Side-chain substitutions in a nanobody against a GSKIP domain-containing protein

The target was the GSKIP domain-containing protein of Sparassis crispa.

Target sequence: MASDPPDGEFLPFVYSELTNALREQEAFGIKNAAITHFSSFEAVAHVVLLEGRTVVVSLTSRGYTLGVEPERDDPDAAEPFGTTFESIEALLQCVSPMYLAARQAALSSKLGLLS

Starting nanobody, numbered sequentially along the chain: QVQLAESGGGLVQPGGSLRLSCSASGGTSGLRLMGWYRQAPGKQRELVASISLLGPAYTNYADSVKGRFTISRDNVEKRVYLEMNNLKPEDTAVYYCNAVNDNYQYWGQGTQVTVSS

The predicted pose of the binder on its target:
């Protein structure tokens, strides 16, 4: 490396996007999340839902995929839980009743303040 | 900035074992993920194993090494280890330590692992 530059390299977009999306949910929507691996075209995280169970979330250019037990790198081999979602919010609403309840409570609180 | 130092590579016979070690130094407090990649001649660098550093330790393994390799961490010393058992000729590669924070990833210089009789 040249005269004291950082020897780091920028992270792929999918890593940054998944990281930001999950961080935005930690305020009220999930217990925690950790990215476990990534490539230039995919990022994968373990997400602990408000229900206490852990799901696997993947982000690619095709969107967010819910995976429980991926067997291969082939996306067509995904289990029925491998449905692709346009957003992390859509994925969480689908799999986490407590997420949906938390979102409704937040909206009701805002409306209550207005009325 | 993060500096990574690998050790533990070498020449072993098929069926043998090696233990790789990687230590991180410098600005390590923000690291979220560490792992090992490998690159054989003429091939692309591929993930071997990774381990999350914050909260519970979640691990991930390439299918080709699952059940034979084990990644572990020492968060106090900012080290990760790769225990490699039942080594095969196809495991021959340069193994690179990788560390990741919010904005950057970092690579070690690599350590050669050669599995040959």
């Amino acid at each position: 490396m040249a005269s004291d530059p950082p020897d780091g390299e920028f992270l792929p977009f999918v890593y940054s996007e998944l990281t930001n999306a999950l961080r935005e949910q930690e305020a009220f929507g999930i217990k925690n999340a950790a990215i476990t691996h990534f490539s230039s075209f995919e990022a994968v995280a373990h997400v602990v839902l408000l229900e206490g169970r852990t799901v696997v979330v993947s982000l690619t250019s095709r969107g967010y995929t819910l995976g429980v037990e991926p067997e291969r790198d082939d996306p067509d081999a995904a289990e029925p839980f491998g449905t692709t979602f346009e957003s992390i919010e859509a994925l969480l609403q689908c799999v986490s009743p407590m997420y949906l309840a938390a979102r409704q409570a937040a909206l009701s609180s805002k409306l209550g303040l207005l009325s | 900035q993060v500096q990574l130092a690998e050790s533990g590579g070498g020449l072993v016979q098929p069926g043998g074992s090696l233990r790789l070690s990687c230590s991180a130094s410098g600005g390590t407090s923000g690291l979220r993920l560490m792992g090992w990649y490998r690159q054989a001649p003429g091939k692309q660098r591929e993930l071997v194993a990774s381990i999350s550093l914050l909260g519970p330790a979640y691990t991930n393994y390439a299918d080709s090494v699952k059940g034979r390799f084990t990644i572990s961490r020492d968060n106090v010393e900012k080290r990760v280890y790769l225990e490699m058992n039942n080594l095969k000729p196809e495991d021959t590669a340069v193994y690179y330590c990788n560390a990741v924070n919010d904005n950057y990833q970092y690579w070690g210089q690599g350590t050669q692992v050669t599995v040959s009789s």

All structures and binding outcomes described here are computational predictions, not measurements.

1. The first variant carried Q105→M in CDR3. The glutamine lay against target E9, L11 and F38 and hydrogen-bonded to E9 through both side chain and backbone. Predicted binding was reduced, and the starting sequence remained the parent. Methionine kept the packing and the backbone bond, but the side-chain bond disappeared, as did one between the backbone of binder N101 and target Y15. The polar amide probably contributed something that a similarly sized hydrophobic group could not.

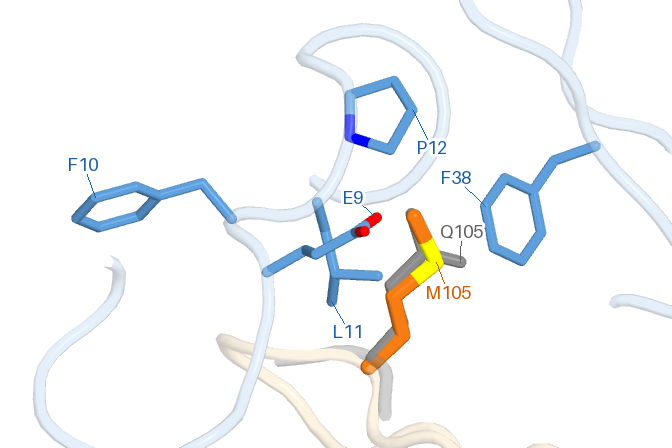
Q105→M near target E9, L11 and F38, with the old side chain in gray, the new one in orange and target residues in blue. These views use one predicted model apiece and draw its polar contacts as dashes; the discussion ignores those that don't recur across predictions.

2. Y58→W replaced a CDR2 tyrosine that rested on the target's strand residues A34, T36 and H46. The predicted effect was positive, and this variant became the parent sequence. Tryptophan retained A34 and H46, left T36, and reached A33 and V48. Its larger ring probably covered this fairly nonpolar surface more fully.

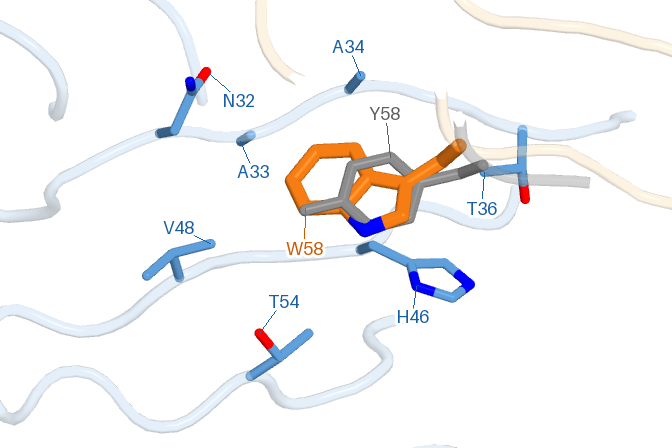
Y58→W with target A33, A34, T36, H46 and V48.

3. R32→Q altered a CDR1 arginine that sat close to another positive charge, the target's helical R23. The variant was predicted to bind more tightly and was carried forward. Glutamine hydrogen-bonded to target Y15. Either this bond or relief of charge repulsion might have helped.

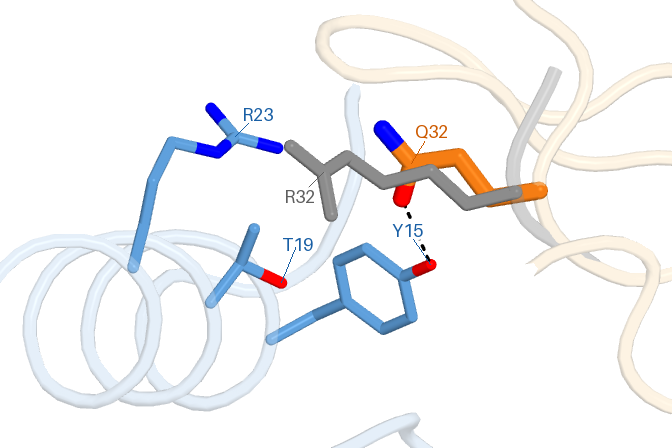
R32→Q with target Y15, T19 and R23.

4. In CDR2, P56→E replaced a proline that only grazed target N32. Predicted binding was essentially unchanged, so proline stayed. Glutamate found no lasting partner, suggesting that this position lay at the margin of the interface.

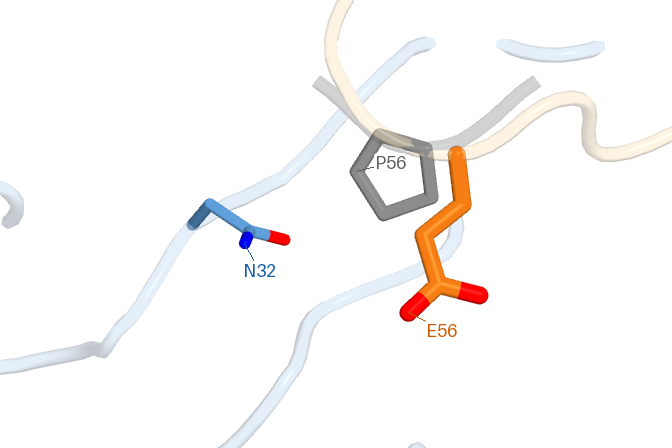
P56→E beside target N32.

5. V100→A shortened a CDR3 side chain nestled against target L11, Y15 and F38. The predicted effect was neutral, and valine was kept. Alanine touched only L11, and binder L47, W58 and Q105 also gave up some packing. Meanwhile, binder Q32 gained contacts with target Y15 and T19, and W58 with target T36, which may have offset the losses.

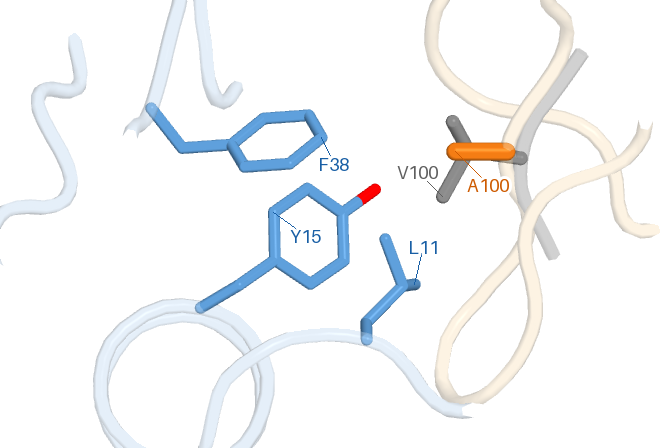
V100→A with target L11, Y15 and F38.

6. L33→F enlarged a CDR1 leucine that packed against target strand residues T36 and F38. Predicted binding was greatly reduced, and the substitution was discarded. The nanobody adopted a different pose, with phenylalanine against target C94, V95, S96, P97 and L100. The rigid ring probably did not fit the space that leucine had occupied.

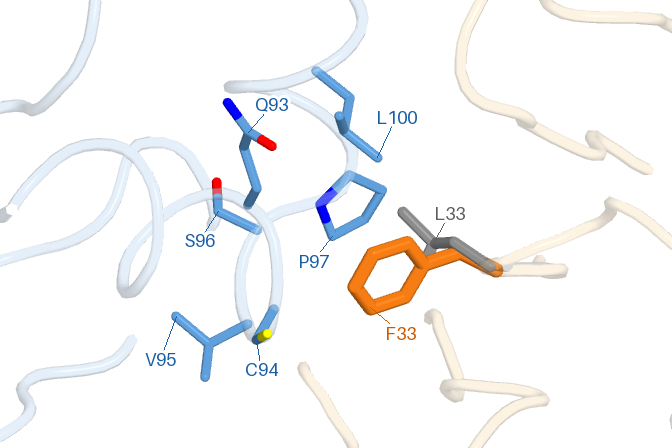
L33→F with target residues Q93 to P97 and L100, the parent binder superimposed on the variant's pose.

7. W58→L exchanged the CDR2 tryptophan spanning target A33, A34, H46 and V48 for an aliphatic residue. This variant was predicted to bind much more weakly, so tryptophan remained. Leucine reached only H46, and binder Q105 no longer packed against target E9. Together with the tyrosine comparison, this suggested that the patch needed a broad aromatic face rather than hydrophobicity alone.

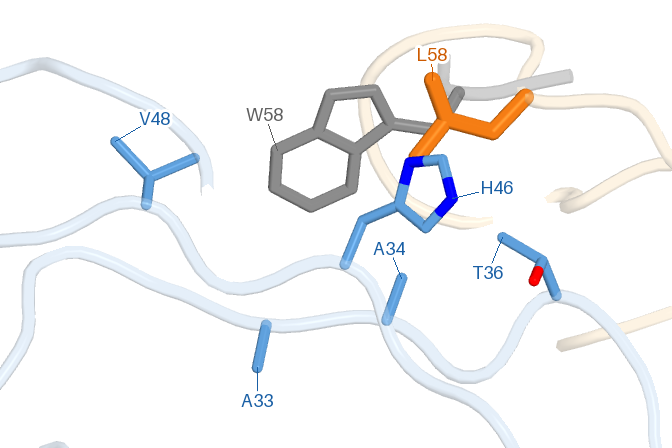
W58→L with target A33, A34, H46 and V48.

8. L33→V trimmed the leucine lying against target T36 and F38. The predicted effect was negative, and the parent sequence was retained. Valine merely brushed target Y15, I35 and T36, while packing on target E9 passed from binder Q105 to W107. Valine was apparently too short to fill a space for which phenylalanine had seemed too bulky.

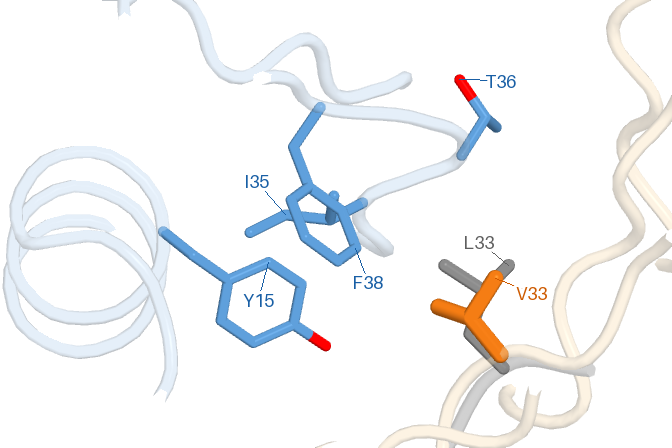
L33→V with target Y15, I35, T36 and F38.

9. Y106→D changed a CDR3 tyrosine that covered target loop residues D7 and G8. Predicted binding was reduced, and tyrosine was kept. Aspartate scarcely reached G8. New contacts from binder R45 and Y96 to target P6, and from binder Y104 to the G8 backbone, did not compensate. Loss of the ring and the introduction of negative charge near an acidic loop were both plausible causes.

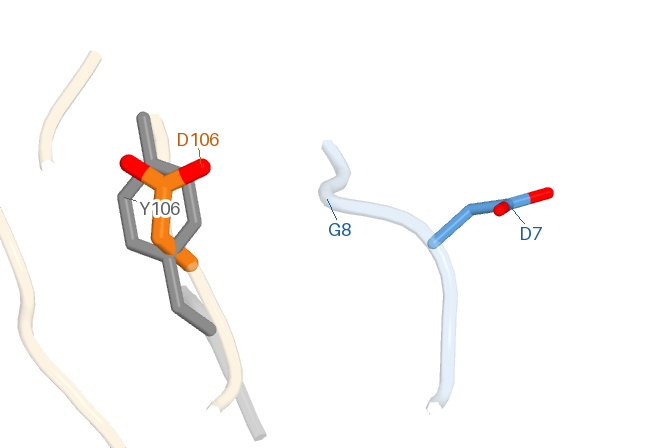
Y106→D with target D7 and G8.

10. Y104→I replaced the CDR3 tyrosine lying along target G8, E9 and F10. The predicted effect was strongly negative, so the substitution was dropped. Isoleucine kept G8 and E9 but missed F10. Although binder N103 gained contact with target L11, binder Q105 lost its packing on E9 and L11, and the salt bridge from binder D102 to target R23 broke. The shorter, β-branched side chain may have disturbed how the whole CDR3 loop was seated.

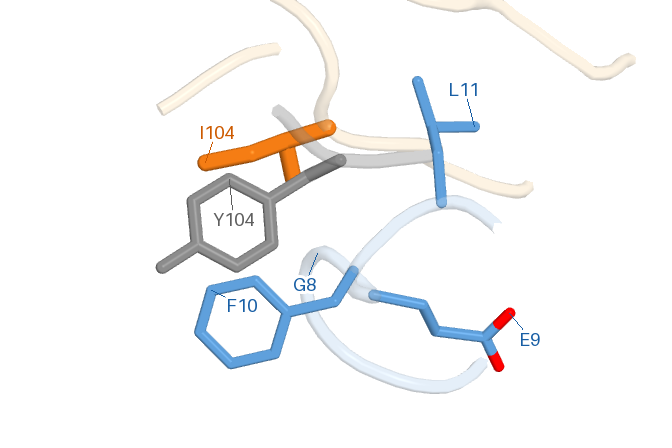
Y104→I with target G8, E9, F10 and L11.

11. Y104→M placed an unbranched side chain at the same site, where tyrosine met target G8, E9 and F10. The variant was predicted to bind about as well as the parent sequence, which was retained. Methionine preserved all of those contacts. Reach and shape therefore seemed to matter more here than aromaticity.

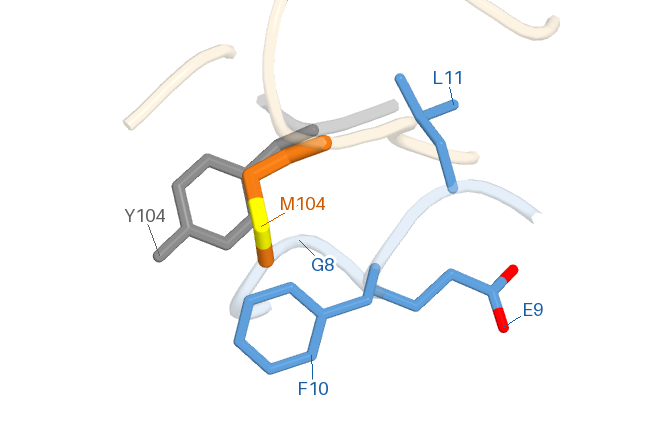
Y104→M with target G8, E9, F10 and L11.

12. S52→V modified a CDR2 serine that made only glancing contact with target A34 and I35. Predicted binding was improved, and the variant became the new parent sequence. Valine packed against target A34 and T36, probably filling spare room over the strand with nonpolar surface.

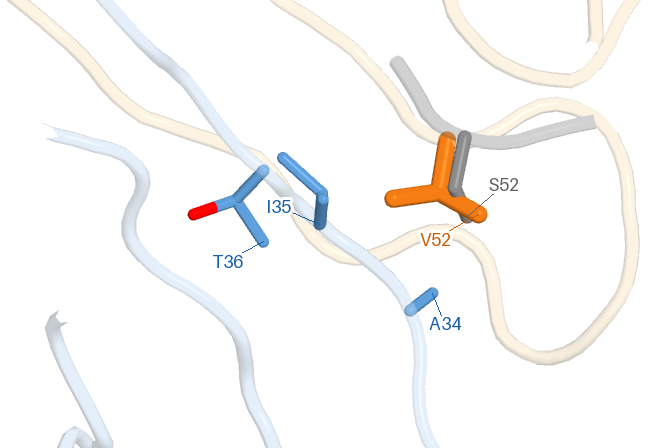
S52→V with target A34, I35 and T36.

13. N101→Y enlarged a CDR3 asparagine that, in this parent, only skimmed target L11 and Y15. Predicted binding hardly moved, and asparagine stayed. Tyrosine made no persistent contact with the target. The salt bridge between binder D102 and target R23 was lost, suggesting that this pairing was dispensable and was unlikely by itself to explain the Y104→I result.

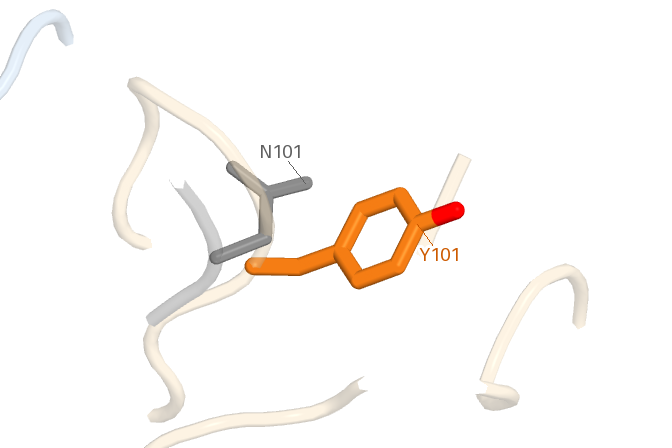
N101→Y, with no target residue close enough to be drawn.

14. L33→H put a polar ring in place of the leucine contacting target T36 and F38. The predicted effect was strongly negative, and leucine was again retained. No reliable binding arrangement emerged, so specific contacts could not explain the result. A poor match in shape or polarity would be consistent with the other substitutions here.

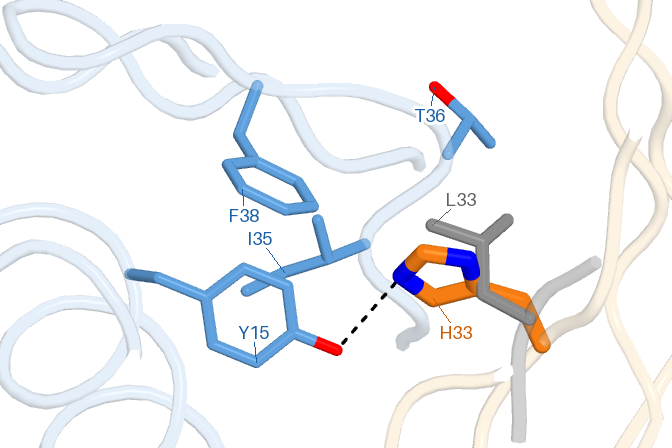
L33→H with target Y15, I35, T36 and F38.

15. S50→L replaced a CDR2 serine that hydrogen-bonded to the backbone of target T36. The variant was predicted to bind far more weakly and was set aside. Leucine made only slight contact with target T36 and H37, and framework L47 of the binder lost its packing on H37. The missing hydroxyl, the added bulk or both could have been responsible.

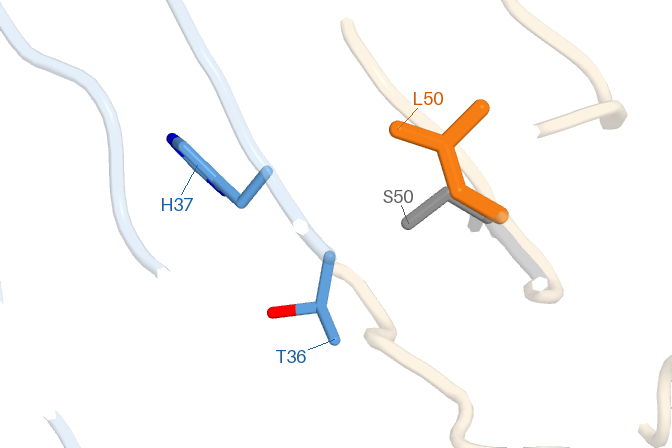
S50→L with target T36 and H37.

16. Q32→R restored the original CDR1 arginine in place of the glutamine bonded to target Y15. Predicted binding was about the same, and glutamine was kept. The hydrogen bond disappeared, and arginine again lay near target R23. The contacts did not explain why this reversal was neutral when R32→Q had helped. Glutamine's advantage may have been modest or dependent on the background, which now included binder V52.

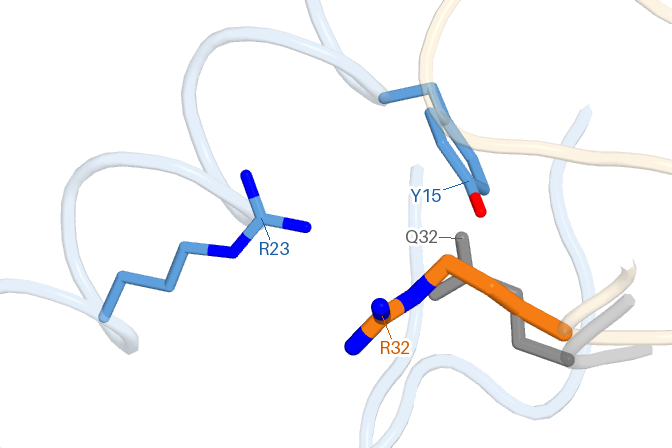
Q32→R with target Y15 and R23.

17. S50→A removed only the hydroxyl that bonded to the backbone of target T36. Predicted binding fell sharply, and serine remained. Alanine made little contact with T36. Binder V52 lost its packing on T36 and Q105 its packing on target E9, although binder Y104 gained target P6. Since alanine added no bulk, the missing hydrogen bond was the likeliest common cause for both substitutions at position 50.

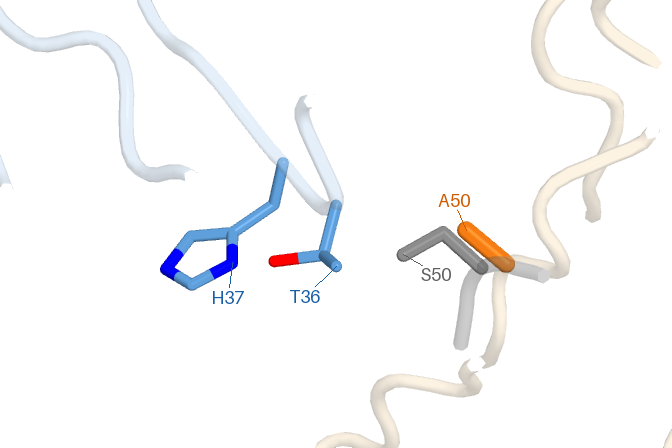
S50→A with target T36 and H37.

The best design combined R32→Q, S52→V and Y58→W. It was predicted to bind much more tightly than the starting nanobody, with a confidently modelled interface.

Final sequence: QVQLAESGGGLVQPGGSLRLSCSASGGTSGLQLMGWYRQAPGKQRELVASIVLLGPAWTNYADSVKGRFTISRDNVEKRVYLEMNNLKPEDTAVYYCNAVNDNYQYWGQGTQVTVSS

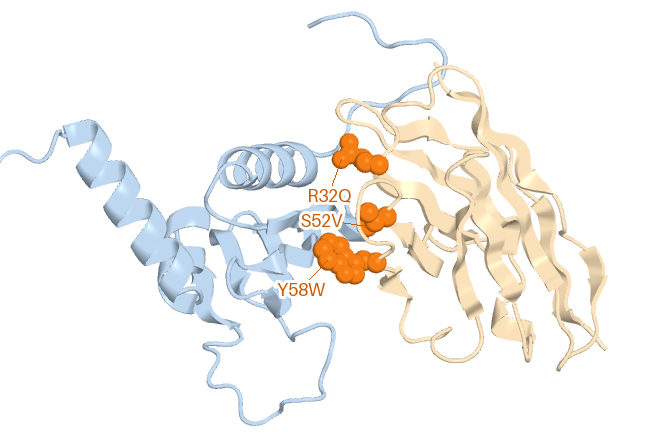
The whole final complex, with the target in pale blue, the binder in pale orange and side chains that differ from the start as orange spheres.

On the target's strands, the predictions favored a serine at binder position 50 to bond with the T36 backbone, and a leucine at 33 fitted against T36 and F38. They also favored a small hydrophobic residue at 52, over target A34 and T36, and a broad aromatic ring at 58, across target A33, A34, H46 and V48. Along the target's N-terminal loop, they favored a tyrosine or methionine at binder 104 that reached F10, a glutamine at 105 that bonded to E9, and a tyrosine at 106 over D7 and G8. Neutral glutamine at binder 32 was a less certain preference, while positions 56, 100 and 101 tolerated the substitutions tried. The changes to avoid, by these predictions, were removing the polar group at 50 or 105, putting a ring or a shorter side chain at 33, shrinking 58, shortening and branching 104, and placing aspartate at 106 beside the target's acidic loop.